Student: The target is a TA system toxin of the CbtA family from Morganella, possibly just one domain of it: MNNTAVPASPAAVWQTQLTYLLQQHYGLTLNDTEFSDERVIEACLSRGMSLCEALNAFAEKYALVRTDRRNNGITEPSHSITATDILRARKATGLTVHRRTHTTSRYTSV

The starting nanobody, numbered sequentially, is: DVQLVESGGGLVQPGGSLRLSCAASESIFGRNAMAWYRQGPGEQRELVAVIFVLGRANYADSVKGRFTISRDNAKNMVYLLMSNLRPEDTAVYYCNRGGREPWGQGTQVTVSS

The two are predicted to dock like this:
Amino acid sequence: MNNTAVPASPAAVWQTQLTYLLQQHYGLTLNDTEFSDERVIEACLSRGMSLCEALNAFAEKYALVRTDRRNNGITEPSHSITATDILRARKATGLTVHRRTHTTSRYTSV
Amino acid sequence: DVQLVESGGGLVQPGGSLRLSCAASESIFGRNAMAWYRQGPGEQRELVAVIFVLGRANYADSVKGRFTISRDNAKNMVYLLMSNLRPEDTAVYYCNRGGREPWGQGTQVTVSS
Repeated sequence: MNNTAVPASPAAVWQTQLTYLLQQHYGLTLNDTEFSDERVIEACLSRGMSLCEALNAFAEKYALVRTDRRNNGITEPSHSITATDILRARKATGLTVHRRTHTTSRYTSV
Repeated sequence: DVQLVESGGGLVQPGGSLRLSCAASESIFGRNAMAWYRQGPGEQRELVAVIFVLGRANYADSVKGRFTISRDNAKNMVYLLMSNLRPEDTAVYYCNRGGREPWGQGTQVTVSS
């Protein structure tokens, strides 16, 4: 489908990616978090926080344990979101900052 | 101003049960995860359990299987049902919004034979 004239807002892009990351790695929904409120995300963006930084601060605050680390059998020292997790989320949601393959991304910054 | 009021603590024998209650103002409780913390003598406050807005819970390893956190969004209440209590559970218990001010007075739980 052709790109429309109205790109997704930065907060909407964050919410799509956070929804994936929370579900895949922590078994939570966006509504389980303060990020369901776009104003919270806008505050994070105005401070220059990356999505990764914001989610990891949330995970540390509540001592979240990853649900996808079962193979270790022992609690990992870190349950943080990694760069690999971010790349996987971007691929799964189709939202990247600098997509140059064959279609224009609906969101080109952040 | 916002308020947090913990209640339900007391003296109980090992193996016993207690149910803690927390009344929170709407501004604290709202769309926030709520948690129970505890602090023993000379110790730092530690997270015991958290309950997220839609009711999912997470627990410290030391209390898994013995404690249950719950929330009543209509009443702005958080509860901690403690079962099979042990002397090491002795502490002042605090309900809180993710480690942020304000803190309540807490409620003392003492497990002693």

Tutor: Every structure and outcome here is a model's prediction, not an experimental result.

Student: Leu54, in the binder's CDR2, makes a backbone hydrogen bond to target Asp32. True or false: Leu54Pro would favor binding.

Tutor: False; it is predicted to disfavor binding, and no reliable pose emerges. Proline lacks a backbone NH and restricts the loop's shape, either of which could upset that bond. The starting design remains the parent sequence.

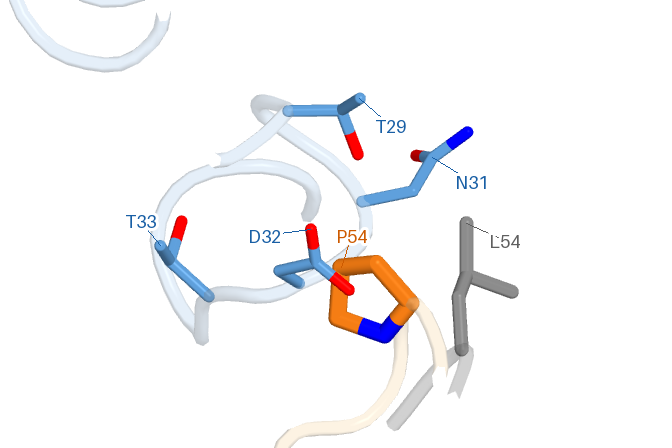
Leu54Pro overlaid on the parent's pose near target Asn31 and Asp32, with the old side chain gray, the new one orange and target residues blue. Throughout, dashed lines are the polar contacts of just the one model drawn; the text follows the consensus of the predictions, so the two can differ.

Student: Phe52, also in CDR2, packs against target Leu28, Asp32, Phe58, Tyr62 and Leu64. What's the likely effect of Phe52Arg?

Tutor: Likely a loss in binding, with no dependable pose. That patch is mostly hydrophobic, and probably suits a flat nonpolar ring better than a flexible, charged chain.

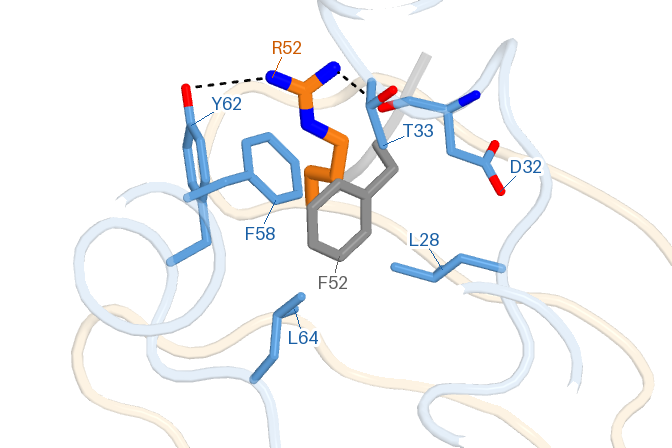
Phe52Arg among target Leu28, Asp32, Phe58, Tyr62 and Leu64.

Student: The binder's Val50, in CDR2, rests on target Tyr62, while Arg100, in CDR3, has no consistent contact. How does Val50Phe + Arg100Lys stack up against the parent sequence?

Tutor: Behind it in predicted binding, and its placement is uncertain. Phenylalanine may crowd Tyr62, but the two mutations can't be judged separately.

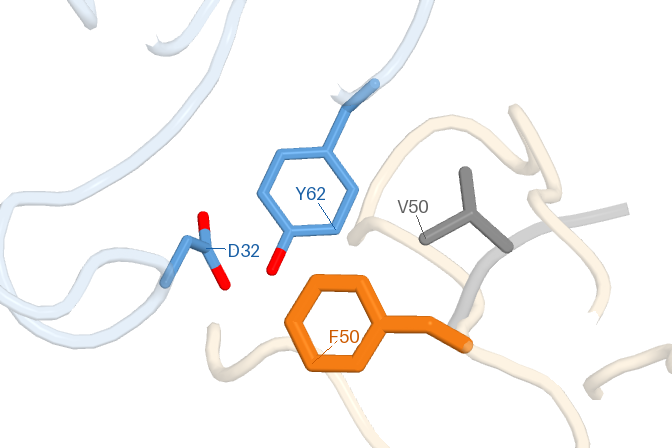
Val50Phe beside target Asp32 and Tyr62.

Student: Binder Val53, in CDR2, packs against target Asp32, and Gly98, in CDR3, grazes target Lys61 and Tyr62. Does Val53Ile + Gly98Lys bring about stronger binding?

Tutor: No, predicted binding weakens, and the model can't settle on a pose. Isoleucine adds nonpolar bulk beside a carboxylate, and lysine brings positive charge near Lys61. Either could be responsible.

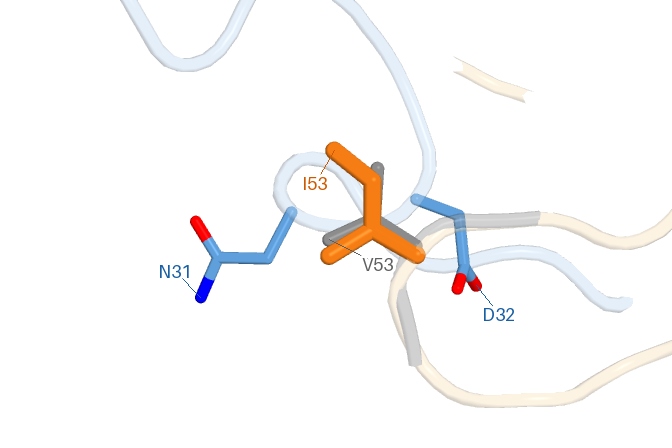
Val53Ile overlaid on the parent's pose near target Asn31 and Asp32.

Student: Explain what Phe52Gly does to binding, given the binder ring's place in the hydrophobic patch.

Tutor: It is predicted to impair binding, leaving no convincing pose. Glycine removes the side chain without adding charge, so the ring's packing itself seems to matter.

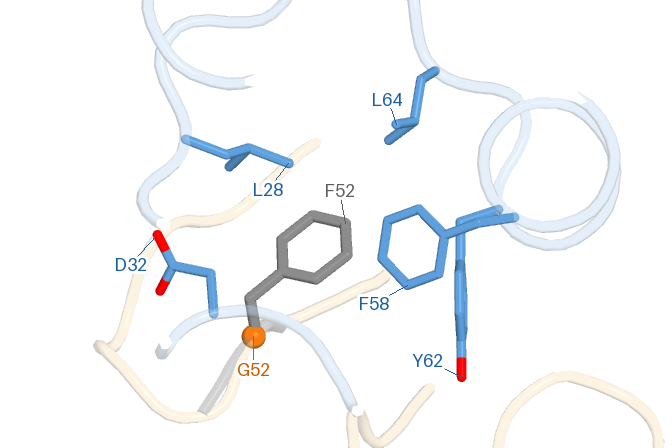
Phe52Gly overlaid on the parent's pose among target Leu28, Phe58, Tyr62 and Leu64.

Student: Binder Gly98 only brushes target Lys61 and Tyr62. True or false: Gly98Tyr would favor binding.

Tutor: False; it is expected to disfavor binding. No trustworthy pose shows why, though a large ring may not fit against this target helix.

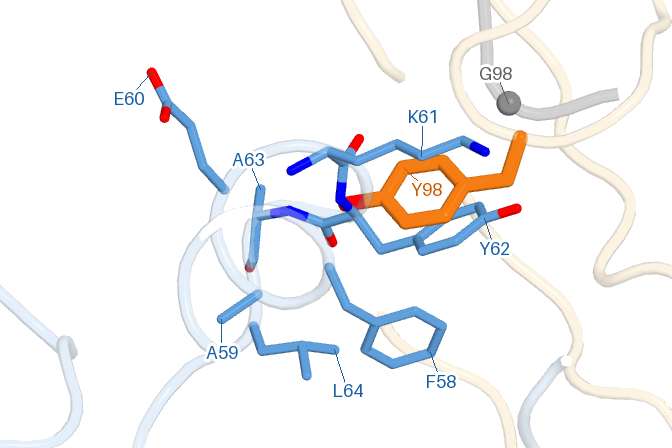
Gly98Tyr overlaid on the parent's pose near target Phe58, Lys61 and Tyr62.

Student: Ala33, in the binder's CDR1, touches target Tyr62. What's the likely effect of Ala33Val?

Tutor: Likely no real change in binding. Valine reaches target Phe58 as well as Tyr62, but binder Phe52 loses its own contact with Tyr62. The gain and loss may cancel, and the parent sequence stays.

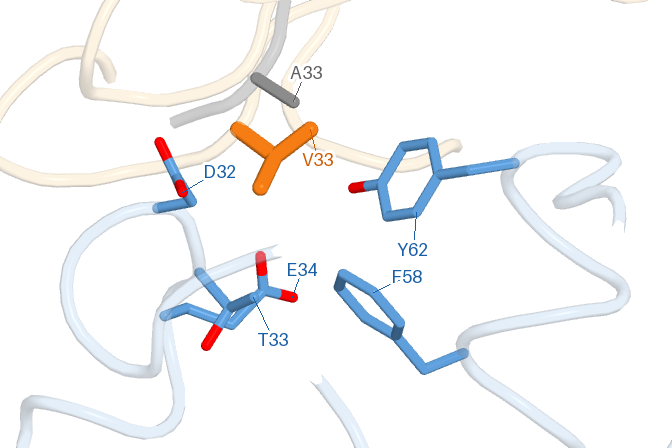
Ala33Val beside target Asp32, Phe58 and Tyr62.

Student: With binder Phe52 on the hydrophobic patch and Gly98 skimming target Lys61 and Tyr62, how does Phe52Asp + Gly98Gln stack up?

Tutor: Behind the parent sequence in predicted binding, without a credible pose. Aspartate puts negative charge among nonpolar residues and near target Asp32, a plausible cause, though the glutamine may contribute.

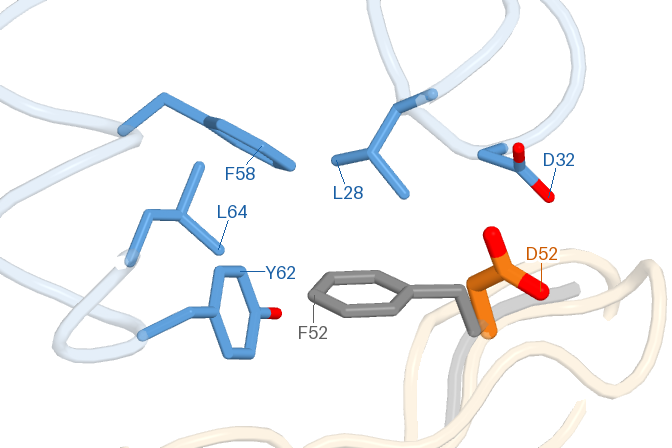
Phe52Asp overlaid on the parent's pose among target Leu28, Asp32, Phe58 and Leu64.

Student: Binder Val53 only packs against target Asp32. Does Val53Ser bring about stronger binding?

Tutor: Yes, much stronger binding is predicted. Serine hydrogen bonds to Asp32 through both backbone and side chain. Binder Ala33 also comes to rest on Asp32, and Arg100 on target Glu34. A small hydroxyl probably satisfies the aspartate as valine's methyl groups cannot. This mutant becomes the parent sequence.

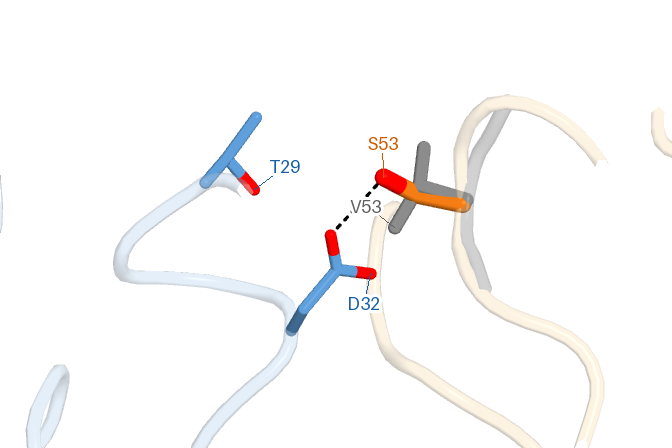
Val53Ser near target Thr29 and Asp32, with the old binder overlaid on the new pose.

Student: Binder Ala33 now lies against target Asp32. Explain what Ala33Gly does to binding.

Tutor: It severely impairs predicted binding, and the pose becomes uncertain. In this parent sequence, the methyl group may provide needed packing or steady CDR1.

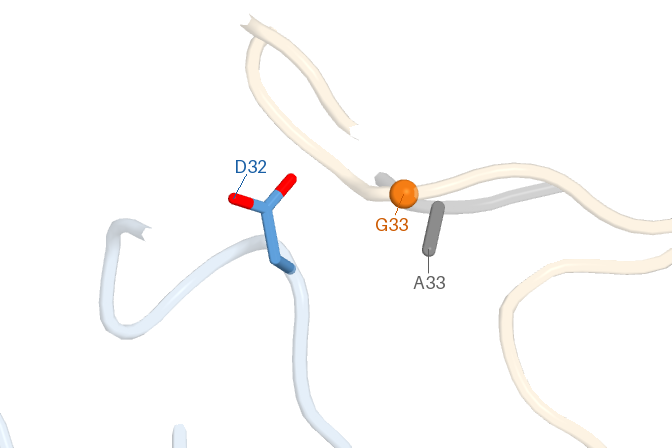
Ala33Gly beside target Asp32.

Student: Binder Ser53 holds target Asp32 through backbone and side chain. True or false: Ser53Pro would favor binding.

Tutor: False; it is predicted to disfavor binding strongly. Proline merely packs against Asp32, and the interface drifts toward its starting arrangement. Binder Leu54 bonds to Asp32 again, Phe52 regains target Phe58, Ala33 returns from Asp32 to target Tyr62, and Arg100 leaves target Glu34. Having neither hydroxyl nor NH, proline cannot donate serine's hydrogen bonds, which probably explains the drop.

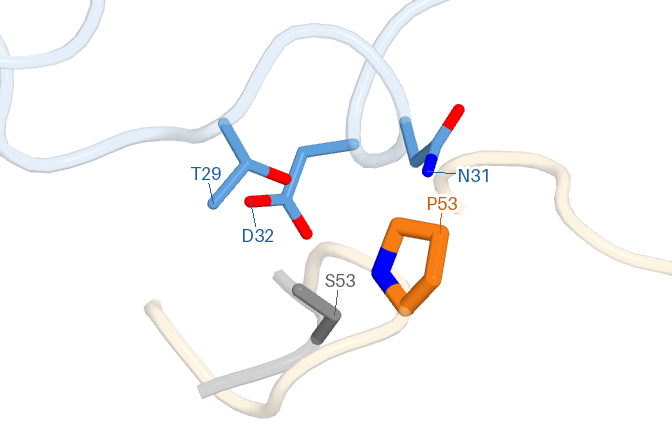
Ser53Pro near target Thr29, Asn31 and Asp32.

Student: In this parent sequence, binder Gly98 makes backbone hydrogen bonds to target Lys61 and Tyr62. What's the likely effect of Gly98Val?

Tutor: Likely a gain in binding. Valine trades those bonds for packing against target Phe58 and Tyr62, while binder Phe52 slips off Tyr62. A compact nonpolar group seems to fit where tyrosine may have been too big, although that was in an earlier parent sequence. Val98 is carried forward with Ser53.

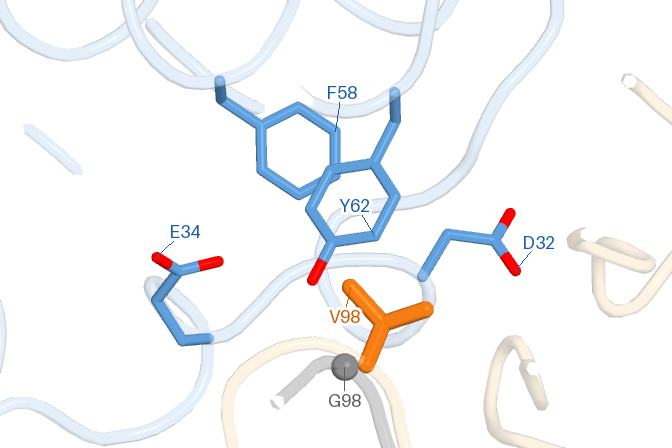
Gly98Val among target Asp32, Glu34, Phe58 and Tyr62.

Student: Binder Phe52 now contacts target Leu28, Asp32 and Leu64. How does Phe52Tyr stack up against the parent sequence?

Tutor: Far behind it in predicted binding, with no reliable pose. Only a hydroxyl is added, so the patch may lack room for it or a partner to bond with it.

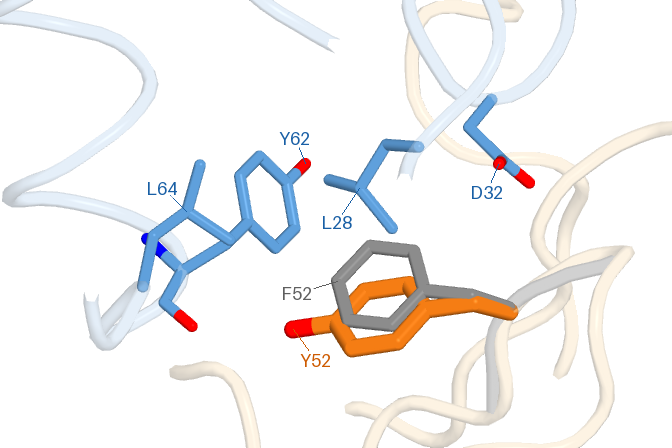
Phe52Tyr overlaid on the parent's pose among target Leu28, Asp32, Tyr62 and Leu64.

Student: Binder Ala33 packs against target Asp32 and bonds to it through the backbone. Does Ala33Asn bring about stronger binding?

Tutor: No, predicted binding weakens sharply, and no pose is convincing. Valine was tolerated in the starting design, so the trouble may be asparagine's polarity, or tighter space now that Ser53 and Val98 are present.

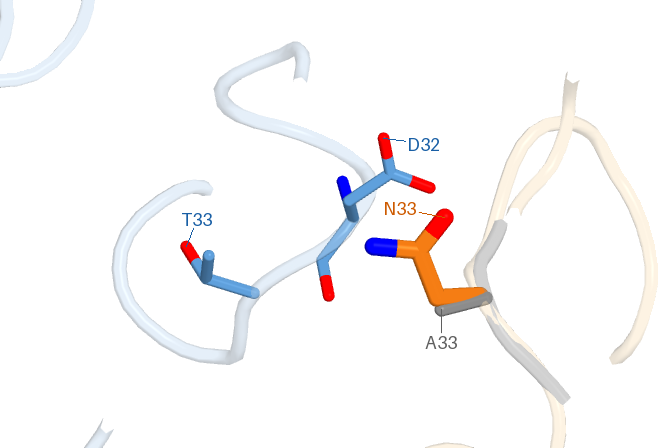
Ala33Asn overlaid on the parent's pose beside target Asp32 and Thr33.

Student: Asn58, in the binder's CDR2, hydrogen bonds to the backbone of target Tyr62 and Ala63. Explain what Asn58Tyr does to binding.

Tutor: It greatly impairs predicted binding. The ring packs against both residues but loses the hydrogen bonds. The binder's framework Tyr37 also loses its bond to Tyr62, and Val98 leaves target Phe58. This stretch of backbone seems to need a polar partner, and the rigid ring may displace neighboring contacts.

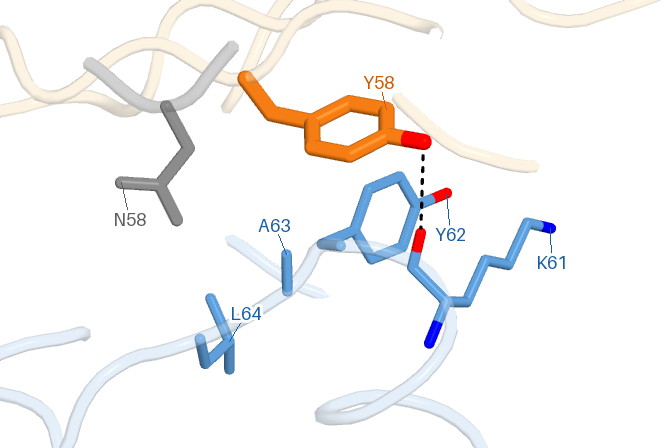
Asn58Tyr beside target Lys61, Tyr62, Ala63 and Leu64.

Student: Binder Phe52 still sits against target Leu28, Asp32 and Leu64. True or false: Phe52Lys would favor binding.

Tutor: False; it is predicted to disfavor binding heavily, with no dependable pose. Any attraction to Asp32 apparently cannot make up for losing the ring between the leucines.

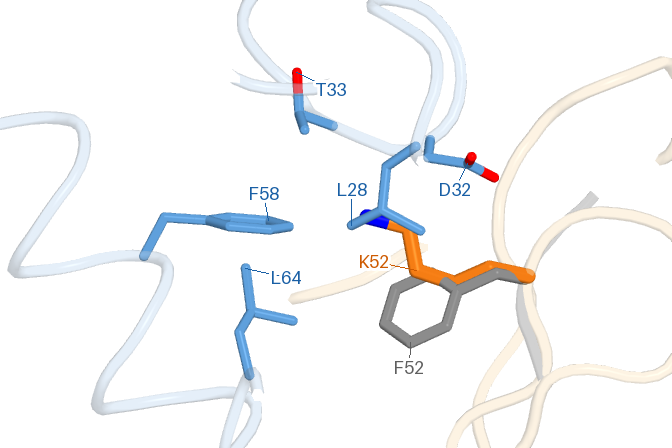
Phe52Lys overlaid on the parent's pose among target Leu28, Asp32, Phe58 and Leu64.

Student: Binder Ala33 packs and bonds at target Asp32, and Asn58 bonds to the backbone of target Tyr62 and Ala63. What's the likely effect of Ala33Gly + Asn58Arg?

Tutor: Likely a gain in binding. Glycine gives up the packing but keeps the backbone bond to Asp32. Arginine bonds to Ala63's backbone and packs against Ala63 and Val65 in that target loop, perhaps helped by a long, flexible chain with a polar tip. Ala33Gly alone fared badly, but that was before Val98 arrived, so neither mutation can take sole credit. Both enter the parent sequence.

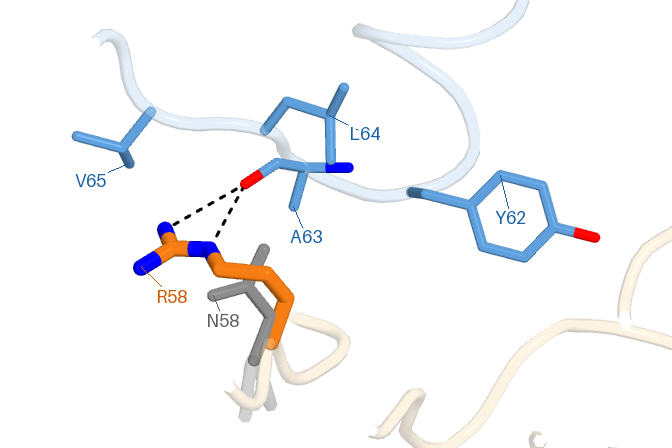
Asn58Arg beside target Tyr62, Ala63, Leu64 and Val65.

Student: Arg31, in the binder's CDR1, lightly touches target Thr29, Asn31 and Asp32. How does Arg31Tyr stack up against the parent sequence?

Tutor: Behind it in predicted binding. Tyrosine only skims Asn31 and Asp32. Binder Gly99 gains a backbone bond to target Tyr62 and Arg100 a bond to target Ser36, while Val98 loses target Thr33. These shifts don't clearly explain the loss, though arginine's charge may help near Asp32.

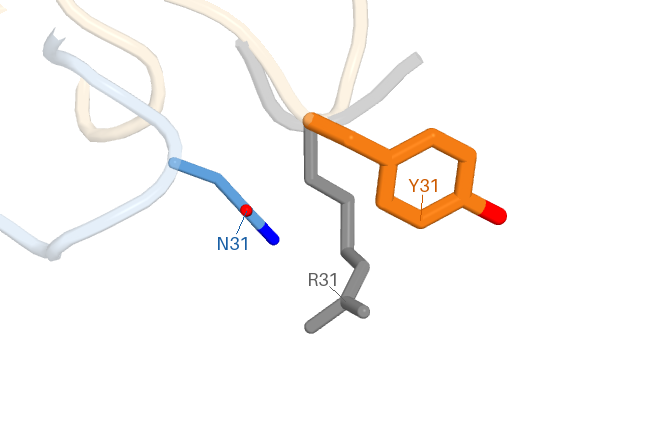
Arg31Tyr near target Asn31.

Student: Which design comes out best overall?

Tutor: The one carrying Ala33Gly + Val53Ser + Asn58Arg + Gly98Val, with a confidently modelled interface and predicted binding far above the starting design's: DVQLVESGGGLVQPGGSLRLSCAASESIFGRNGMAWYRQGPGEQRELVAVIFSLGRARYADSVKGRFTISRDNAKNMVYLLMSNLRPEDTAVYYCNRVGREPWGQGTQVTVSS

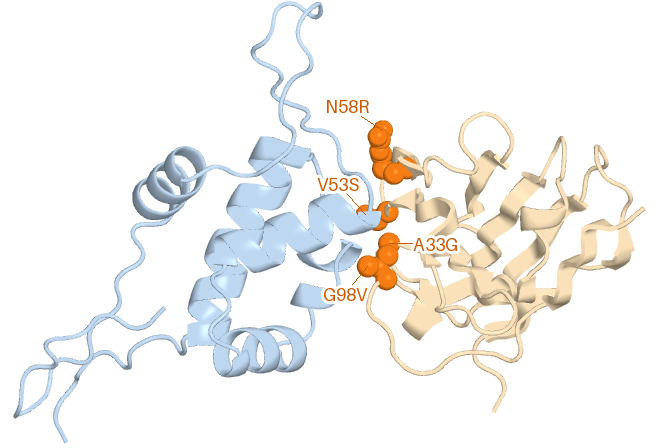
The final complex, with the target pale blue, the binder pale orange and side chains that differ from the start as orange spheres.

Student: What does this target want from a binder?

Tutor: The predictions favor polar partners for target Asp32, with nonpolar packing alongside. Asp32 takes hydrogen bonds from a small hydroxyl-bearing residue, binder Ser53, and from the backbone of binder Gly33. Target Leu28 and Leu64 suit the plain ring of binder Phe52, and target Phe58 and Tyr62 suit a compact hydrophobe, binder Val98. The binder's Leu47 and Val50 also pack against Tyr62, while its Tyr37 bonds to it. Exposed target backbone finds hydrogen bond donors in binder Arg58, at Ala63, and binder Arg56, at Tyr26.

On the binder, the predictions disfavor proline at 53 or 54, tyrosine at 31, 58 or 98, asparagine at 33, and every replacement tried for Phe52, even tyrosine. Glycine at 33 is favored only in company with Val98 and Arg58.